# Tuning a minibinder against a Prevotellaceae HAD hydrolase

The target is a family IA HAD hydrolase from Prevotellaceae, or possibly one domain of it. The site spans two loop segments and the helices around them, and the binder is a helical miniprotein of 66 residues.

Target sequence: MIKACLFDLDGVVFDTEPLYTEFWKSIFNEFYPTEQDLELRIKGQTLTQIYNHYFAGQPDQQAEITRRLDAYEQQMPYIYVDGFVDFLKQLKQNGVKTAVVTSSNKAKMENVYHQHPMFKQLFDAVFTAEDFHESKPSPDGYLTAAHALGVDPADCIVFEDSFNGLRAGVAAKARVVGLATTNPAESIKEFTKEVIPNFVGYELTEQ

Starting binder: MKKEKTDKERRYEVAMDAAELHDKLGPEYYWDYVEVQQALYKAEDVEEAERLMQEFKEEFEAREAQ

Backbone model:
Amino acid sequence: MIKACLFDLDGVVFDTEPLYTEFWKSIFNEFYPTEQDLELRIKGQTLTQIYNHYFAGQPDQQAEITRRLDAYEQQMPYIYVDGFVDFLKQLKQNGVKTAVVTSSNKAKMENVYHQHPMFKQLFDAVFTAEDFHESKPSPDGYLTAAHALGVDPADCIVFEDSFNGLRAGVAAKARVVGLATTNPAESIKEFTKEVIPNFVGYELTEQ
Amino acid sequence: MKKEKTDKERRYEVAMDAAELHDKLGPEYYWDYVEVQQALYKAEDVEEAERLMQEFKEEFEAREAQ
């Protein structure tokens, strides 16, 4: 019996990957103008990983890119992944608990709340980076969310698109459904057999 | 200095215009806003997205005038 659904934010709730790809394309065109497709090569990497790979030892450039990213996030649209809203309504109708578990900090979430003033009310809980002791791929975030909802992680489904997030869900011993919004479905299948492109027509199924 | 916006940039601006209109209309229109945002996102091209945004504006203006 599935008692809760635990959602990553980017690439799961909101279809933000295309917007981040556009951001990084602009950055790499400026700083690496002779390189091709760097914005595609970094898909799914954290900001720290990108800085370590491409801007190592360049703290002024990292700080400037961070300022640009913050400004971009204030202006970019947060558009729900297709079918997500219908799925969320189905969960609420069936009494399934819901939480967001995001690596985003509170400041980024203010951009979300500005554009989606009802957002926090749509879920039983929203957990941000500040709520966790350890980042994904640690299961800490998902275990914290399950505990806060009063459910066993084994009765949860974790919805994730990133390799670190997929690992976190597996390590939490939850059922994991992968979203092929950021990484190819074949890559996600290394973590879970359940891979979907979006939530269109998606319904909870018991194992 | 950019002379011309890409189709993606124009569609992004349409989506932000929808969010701005929703802020003016208030929370009772949130689900209508979400539905329109989805339609704008799925539009075949930017010209369709722009036409849909105009229809959205007219629809909500008509509701407010009632």
């Amino acid at each position: 019996m599935i008692k809760a659904c635990l959602f990553d934010l980017d690439g799961v709730v909101f279809d933000t990957e295309p917007l981040y790809t556009e951001f990084w394309k602009s950055i790499f065109n400026e700083f690496y103008p002779t390189e091709q497709d760097l914005e595609l090569r970094i898909k799914g990497q954290t900001l720290t990983q990108i800085y370590n790979h491409y801007f190592a030892g360049q703290p002024d450039q990292q700080a400037e890119i961070t300022r640009r990213l913050d400004a971009y996030e204030q202006q970019m649209p947060y558009i729900y992944v297709d079918g997500f809203v219908d799925f969320l309504k189905q969960l609420k109708q069936n009494g399934v608990k819901t939480a967001v578990v995001t690596s985003s900090n509170k400041a980024k979430m203010e951009n979300v709340y500005h554009q989606h003033p009802m957002f926090k009310q749509l879920f039983d809980a929203v957990f941000t980076a500040e709520d966790f002791h350890e980042s994904k791929p640690s299961p800490d975030g998902y275990l914290t969310a399950a505990h806060a909802l009063g459910v066993d992680p084994a009765d949860c489904i974790v919805f994730e698109d990133s390799f670190n997030g997929l690992r976190a869900g597996v390590a939490a011993k939850a059922r994991v459904v992968g979203l092929a919004t950021t990484n190819p479905a074949e890559s996600i299948k290394e973590f879970t057999k359940e891979v979907i492109p979006n939530f269109v027509g998606y319904e909870l199924t018991e194992q | 200095m950019k002379k011309e916006k890409t189709d993606k940039e124009r569609r992004y601006e349409v989506a932000m215009d929808a969010a701005e209109l929703h802020d003016k209309l208030g929370p009772e229109y949130y689900w209508d806003y979400v539905e329109v945002q989805q339609a704008l996102y799925k539009a075949e091209d930017v010209e369709e997205a722009e036409r849909l945004m105009q229809e959205f504006k007219e629809e909500f203006e008509a509701r407010e005038a009632q």

One loop segment runs from target Met76 to Asp82, and the other holds target His116 and Pro117. All structures and outcomes here are computed, and none has been confirmed by experiment. Each variant is made from, and compared with, the incumbent, meaning the best design so far.

## Helices 1 and 2 along the target loops

Met16Ile + Tyr33Gly + Tyr41Phe alters both binder helices. Met16 rests on target Met76 and Pro77, Tyr33 grazes target Gln115 and His116, and Tyr41 hydrogen-bonds to target Asp15 while touching Ile79. The variant ranks about level with the start and is not kept. The binder shifts, bringing Ile16 onto target His114 and Gln115, and Phe41 onto target Pro77, Ile79 and Gln115. Binder Tyr30 loses its hydrogen bonds, so new packing may be offsetting lost polar contacts.

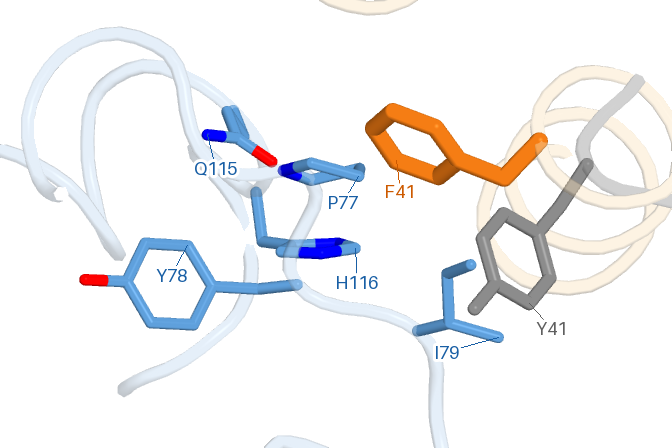
Tyr41Phe near target Pro77, Ile79 and Gln115, with the old binder laid onto the new pose (old side chain gray, new one orange, target residues blue). Dashes in these pictures mark polar contacts in a single prediction; only those that persist from model to model count as bonds in the text.

## Position 38 and target Asp82

Gln38Tyr replaces a helix 2 glutamine that hydrogen-bonds to the backbone of target Tyr80. Predicted binding is essentially unchanged, and the incumbent stays. Tyr38 lies against target Asp82 and hydrogen-bonds to it, and binder Gln37 gains a bond to target Gln115. However, binder Lys42 loses its salt bridge to that aspartate, which suggests an even trade.

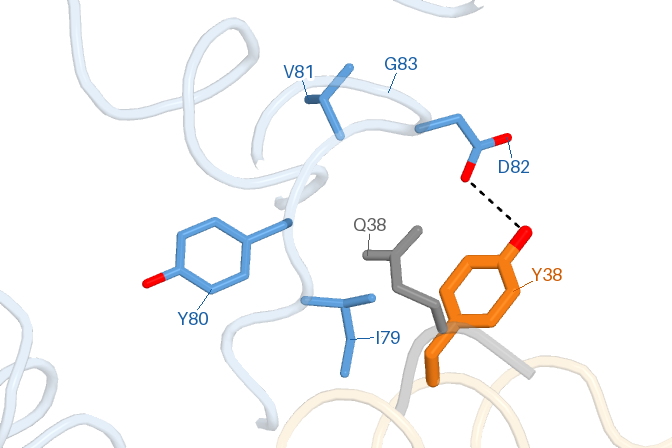
Gln38Tyr beside target Tyr80, Val81 and Asp82.

Gln38Arg puts a long, positive side chain in place of the same glutamine at the target Tyr80 backbone. It ranks higher and becomes the incumbent. Arg38 keeps the backbone hydrogen bond and adds a salt bridge to target Asp82. Binder Gln37 again bonds to target Gln115, but that also happens with tyrosine, so the likelier advantage is arginine's ability to serve both the backbone and the carboxylate.

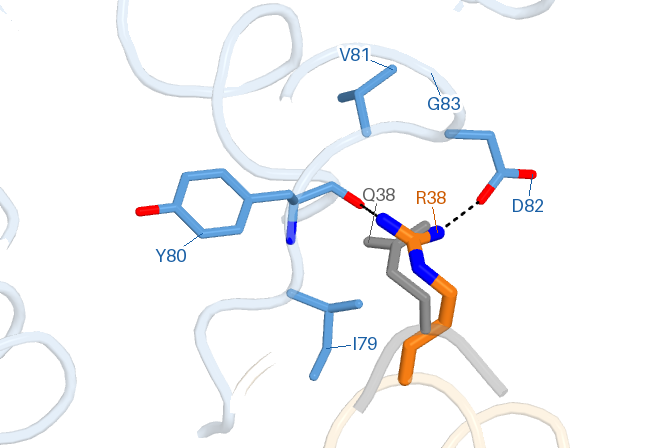
Gln38Arg with the target segment from Ile79 to Gly83.

## The aromatic and charged side chains

In Lys8Met + Trp31Asp + Val46Ile, the outgoing Lys8 forms a salt bridge with target Glu22, Trp31 covers target Val85, Lys89 and Leu122, and Val46 has no lasting target contact. The variant ranks far lower and is dropped. It cannot be placed reliably on the target. A carboxylate should suit the mostly aliphatic surface under Trp31 poorly, though the other replacements may contribute.

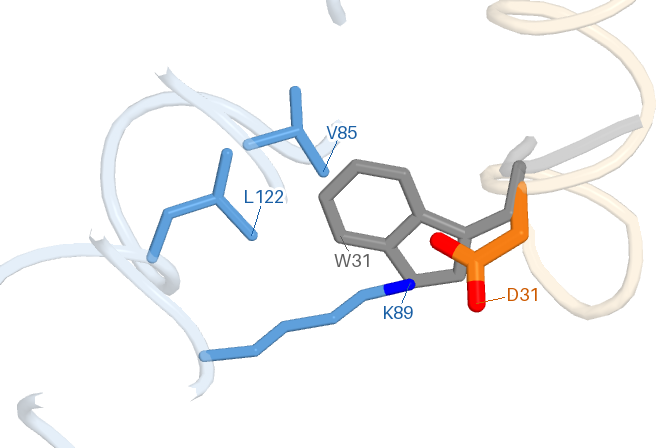
Trp31Asp, laid onto the earlier pose, with target Val85, Lys89 and Leu122.

Arg38Ser shortens the side chain that links the backbone of target Tyr80 with Asp82. This is predicted to diminish binding, so arginine stays. The binder shifts, and Ser38 finds no steady partner. Serine can form hydrogen bonds, but it carries no charge and is probably too short to reach this loop.

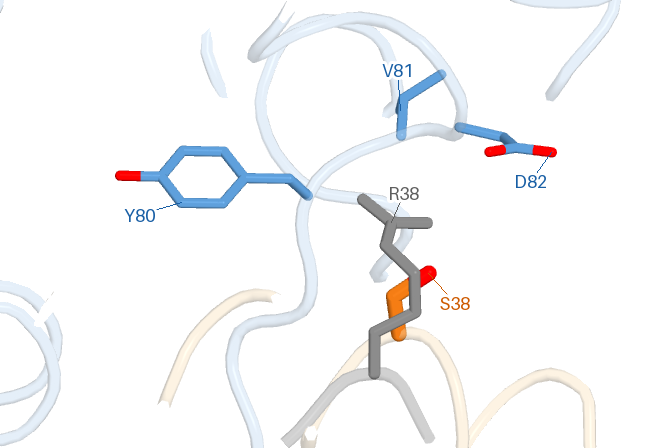
Arg38Ser opposite target Tyr80, Val81 and Asp82.

Lys8Ser + Tyr30Met + Lys42Gly replaces the lysines paired with target Glu22 and Asp82. It also replaces Tyr30, which hydrogen-bonds to target Tyr80 and His116 and nestles against target His116, Pro117 and Met118. Predicted binding is far worse, and the incumbent stands. No dependable complex emerges. Methionine has neither the ring nor the hydroxyl of tyrosine, but lost salt bridges or a helix-loosening glycine could also be responsible.

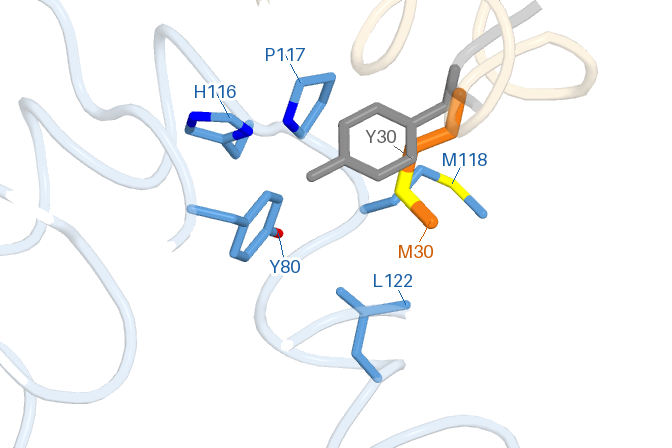
Tyr30Met, laid onto the earlier pose, among target Tyr80, His116, Pro117 and Met118.

Tyr12Trp + Tyr30Leu + Tyr41Phe exchanges three binder tyrosines. In the incumbent, Tyr12 leans on target Gln75, Tyr30 links target Tyr80 and His116, and Tyr41 sits on target Pro77 and Ile79. The combination ranks far lower and is discarded, with its placement uncertain. Leucine cannot supply the hydrogen bonds of Tyr30, which is one plausible cause, and the bulkier Trp12 is another.

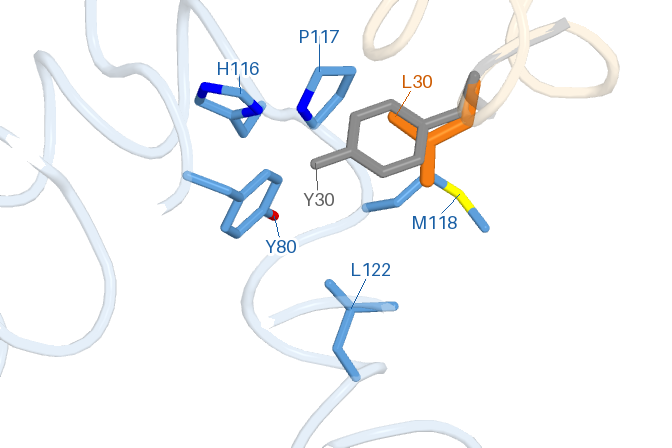
Tyr30Leu, superposed on the earlier pose, near target Tyr80, His116 and Met118.

Tyr12Phe + Arg38Gln + Tyr41Phe removes the hydroxyls from the tyrosines lying on target Gln75, Pro77 and Ile79, and replaces the arginine paired with target Asp82. It is predicted to bind worse and is not carried forward. Phe12 spreads over target Gln75, Met76 and Pro77, while Phe41 retains target Ile79. Gln38 keeps the backbone bond without the salt bridge, and binder Gln37 loses its bond to target Gln115. The earlier comparison of glutamine and arginine suggests that position 38 explains at least part of the drop.

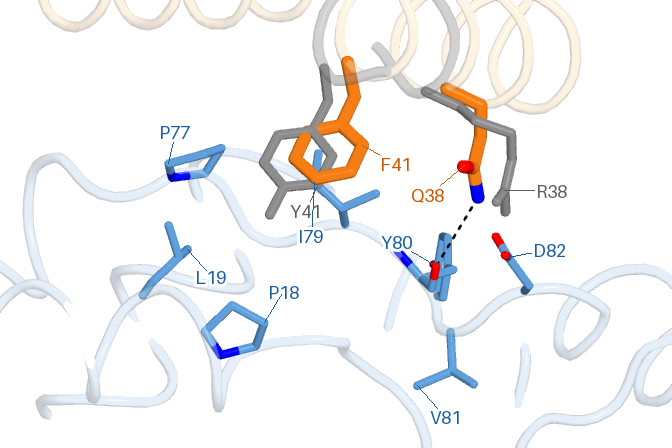
Arg38Gln and Tyr41Phe with target Pro77, Ile79, Tyr80 and Asp82.

## Around target Pro117 and along helix 2

Asp23Leu changes a helix 1 residue with no consistent target contact. The ranking hardly moves, and Asp23 is retained. Leu23 only brushes target Pro117, so it probably lies too near the rim to bury much surface.

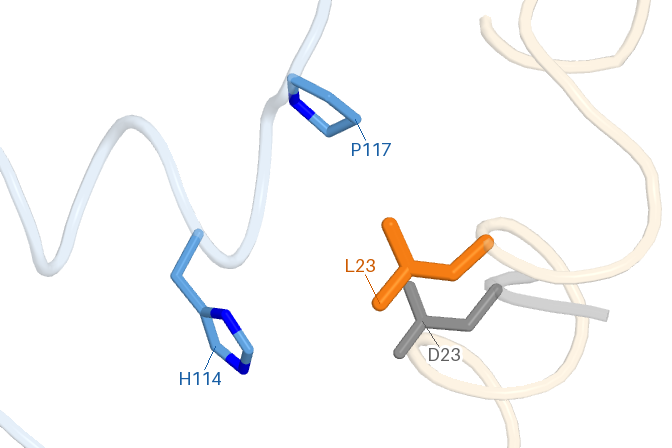
Asp23Leu near target His114 and Pro117.

Lys8Asn + Tyr30Ser + Trp31Tyr changes the partner of target Glu22 and both neighboring aromatics, which together reach from target Tyr80 and His116 to Val85 and Leu122. The variant ranks far below the incumbent and is set aside. Its binding geometry is unresolved. Smaller side chains at positions 30 and 31 would probably leave this surface poorly covered, although their effect cannot be separated from that of losing Lys8.

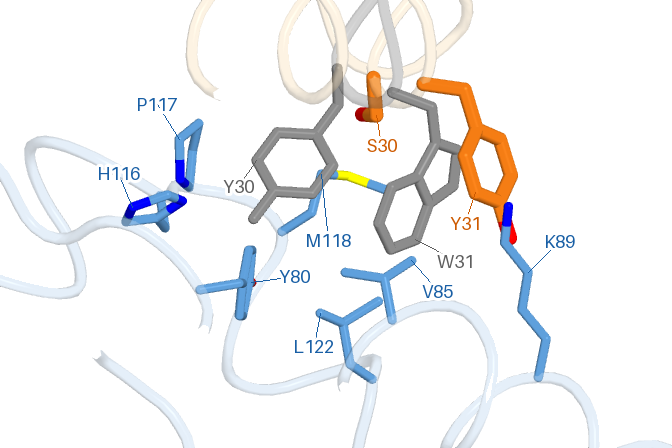
Tyr30Ser and Trp31Tyr, laid onto the earlier pose, with target Tyr80, Val85, His116 and Leu122.

With Tyr12His + Tyr33Leu + Gln37His, the original Tyr12 touches target Gln75, Tyr33 skims target Gln115, and Gln37 rests on target Ile79 while hydrogen-bonding to Gln115. The replacements are predicted to diminish binding greatly and are not adopted. There is no trustworthy arrangement from which to read a cause. One possibility is that a rigid histidine cannot reproduce the reach and bonding of Gln37.

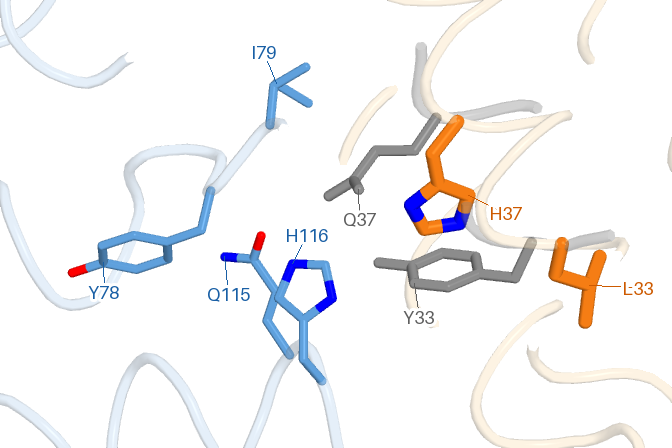
Gln37His and Tyr33Leu, overlaid on the earlier pose, with target Tyr78, Ile79, Gln115 and His116.

His22Met + Arg38Trp + Lys42Arg replaces a histidine that sits on target Pro117 and both basic residues paired with target Asp82. It ranks lower, leaving the incumbent in place. The modelled complex is too uncertain to assign contacts. Tryptophan cannot form the salt bridge of Arg38, and a positive charge at position 42 may not be enough to compensate.

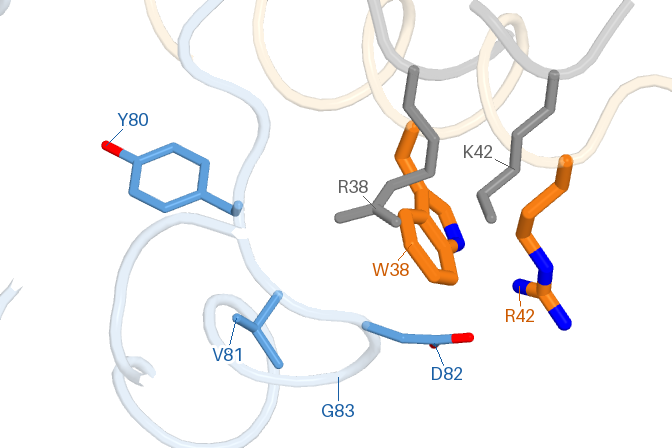
Arg38Trp and Lys42Arg beside target Tyr80 through Gly83.

## The surface facing target Gln75 and Gln115

Ala15Ile + Ala19Val + His22Leu places branched hydrophobic residues along one face of helix 1. Neither alanine has a steady target contact in the incumbent, while His22 meets target Pro117. The variant is predicted to bind far better and becomes the incumbent.

Ile15 lightly touches target Pro77 and Gln115, Val19 settles on target Gln115, and Leu22 keeps the contact with target Pro117. Elsewhere, binder Tyr12 gains a hydrogen bond to the backbone of target Gln74, binder Met16 meets target His114, and binder Pro27 meets target Met118. The larger side chains at 15 and 19 plausibly fill empty space, and leucine should suit a nonpolar proline ring, but no single replacement can be given the credit.

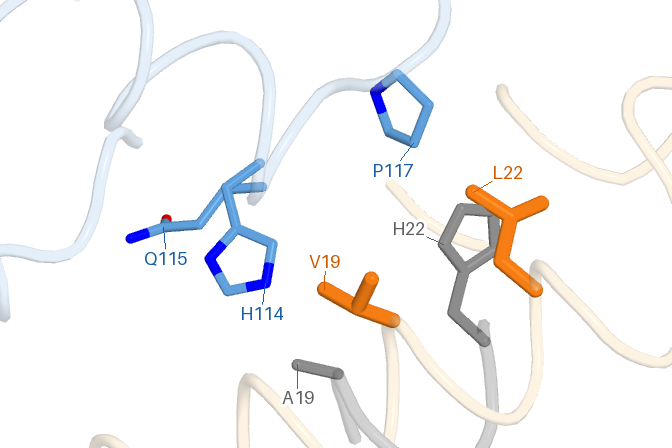
His22Leu and Ala19Val with target His114, Gln115 and Pro117.

Glu9Arg + Val34Ile + Gln37Asn starts from a Glu9 that just reaches target Gln75 and a Val34 that lies on target Tyr80. Gln37 now touches target Ile79 and hydrogen-bonds to target Gln115, His116 and the Tyr78 backbone. This variant ranks far lower and is dropped. Arg9 has no stable partner, Ile34 contacts target Tyr80 and Val85, and Asn37 makes only glancing contact with target Tyr78, Ile79 and His116. Asparagine is one methylene shorter than glutamine and apparently cannot bridge the two target loops. That is the likeliest cause, though it is not tested alone.

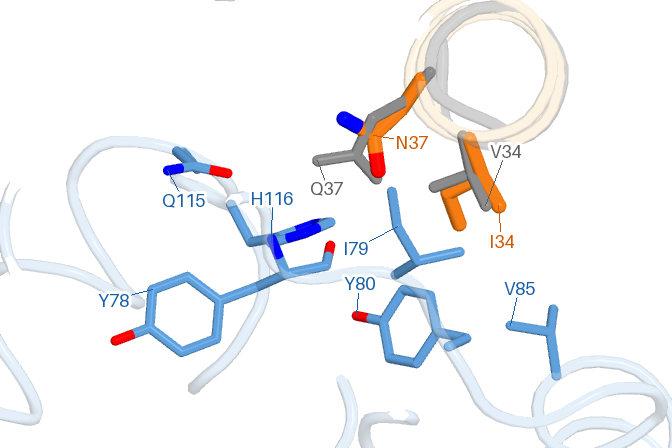
Gln37Asn and Val34Ile among target Tyr78, Tyr80, Val85, Gln115 and His116.

Tyr12Val replaces the tyrosine that lies against target Gln75 and hydrogen-bonds to the target Gln74 backbone. Predicted binding is worse, so Tyr12 remains. Val12 contacts target Pro77 instead, binder Met16 moves from target His114 to Gln115, and binder Gln37 loses its bond to target His116. The reach of tyrosine may therefore help position helix 1 as well as supplying a hydrogen bond.

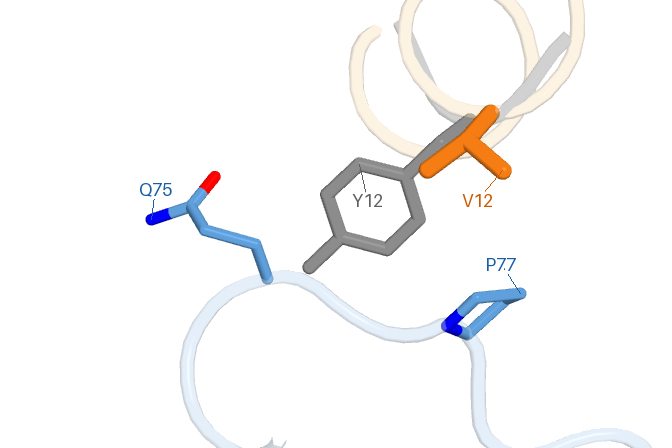
Tyr12Val near target Gln75 and Pro77, with the old binder laid onto the new pose.

## The whole interface

The best design overall carries Ala15Ile + Ala19Val + His22Leu + Gln38Arg. It ranks far higher than the start, and its interface is predicted with confidence.

Final binder: MKKEKTDKERRYEVIMDAVELLDKLGPEYYWDYVEVQRALYKAEDVEEAERLMQEFKEEFEAREAQ

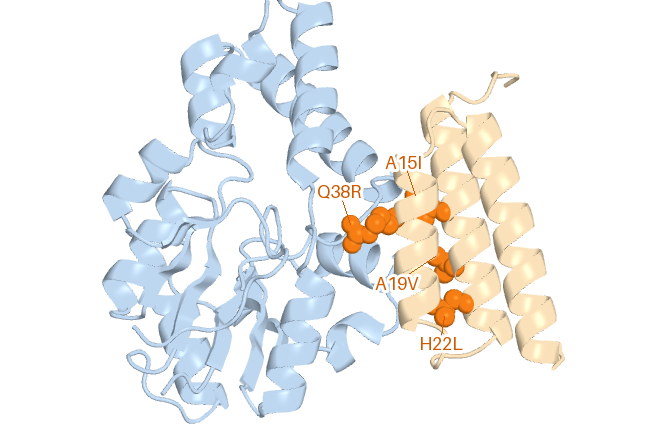
The final complex, with the target pale blue, the binder pale orange and the side chains that differ from the start as orange spheres.

On binder helix 1, the predictions favor branched hydrophobic residues at 15, 19 and 22 as a set, facing target Gln115 and Pro117, with Tyr12 reaching the target Gln74 backbone. On helix 2, they favor a long, positive Arg38 opposite target Asp82 and the long amide of Gln37 between the target loops. They also favor keeping Tyr30, which bonds to target Tyr80 and His116, and the broad ring of Trp31 over target Val85, Lys89 and Leu122. Binder Met16, Pro27, Tyr33, Val34 and Tyr41 complete the packing.

Single replacements argue against valine at 12 and serine at 38. Combined replacements argue, less directly, against removing the ring and hydroxyl at 30, shrinking or charging 31, and putting asparagine or histidine at 37. Adding a hydrophobic side chain at the rim, as at position 23, brings no predicted benefit.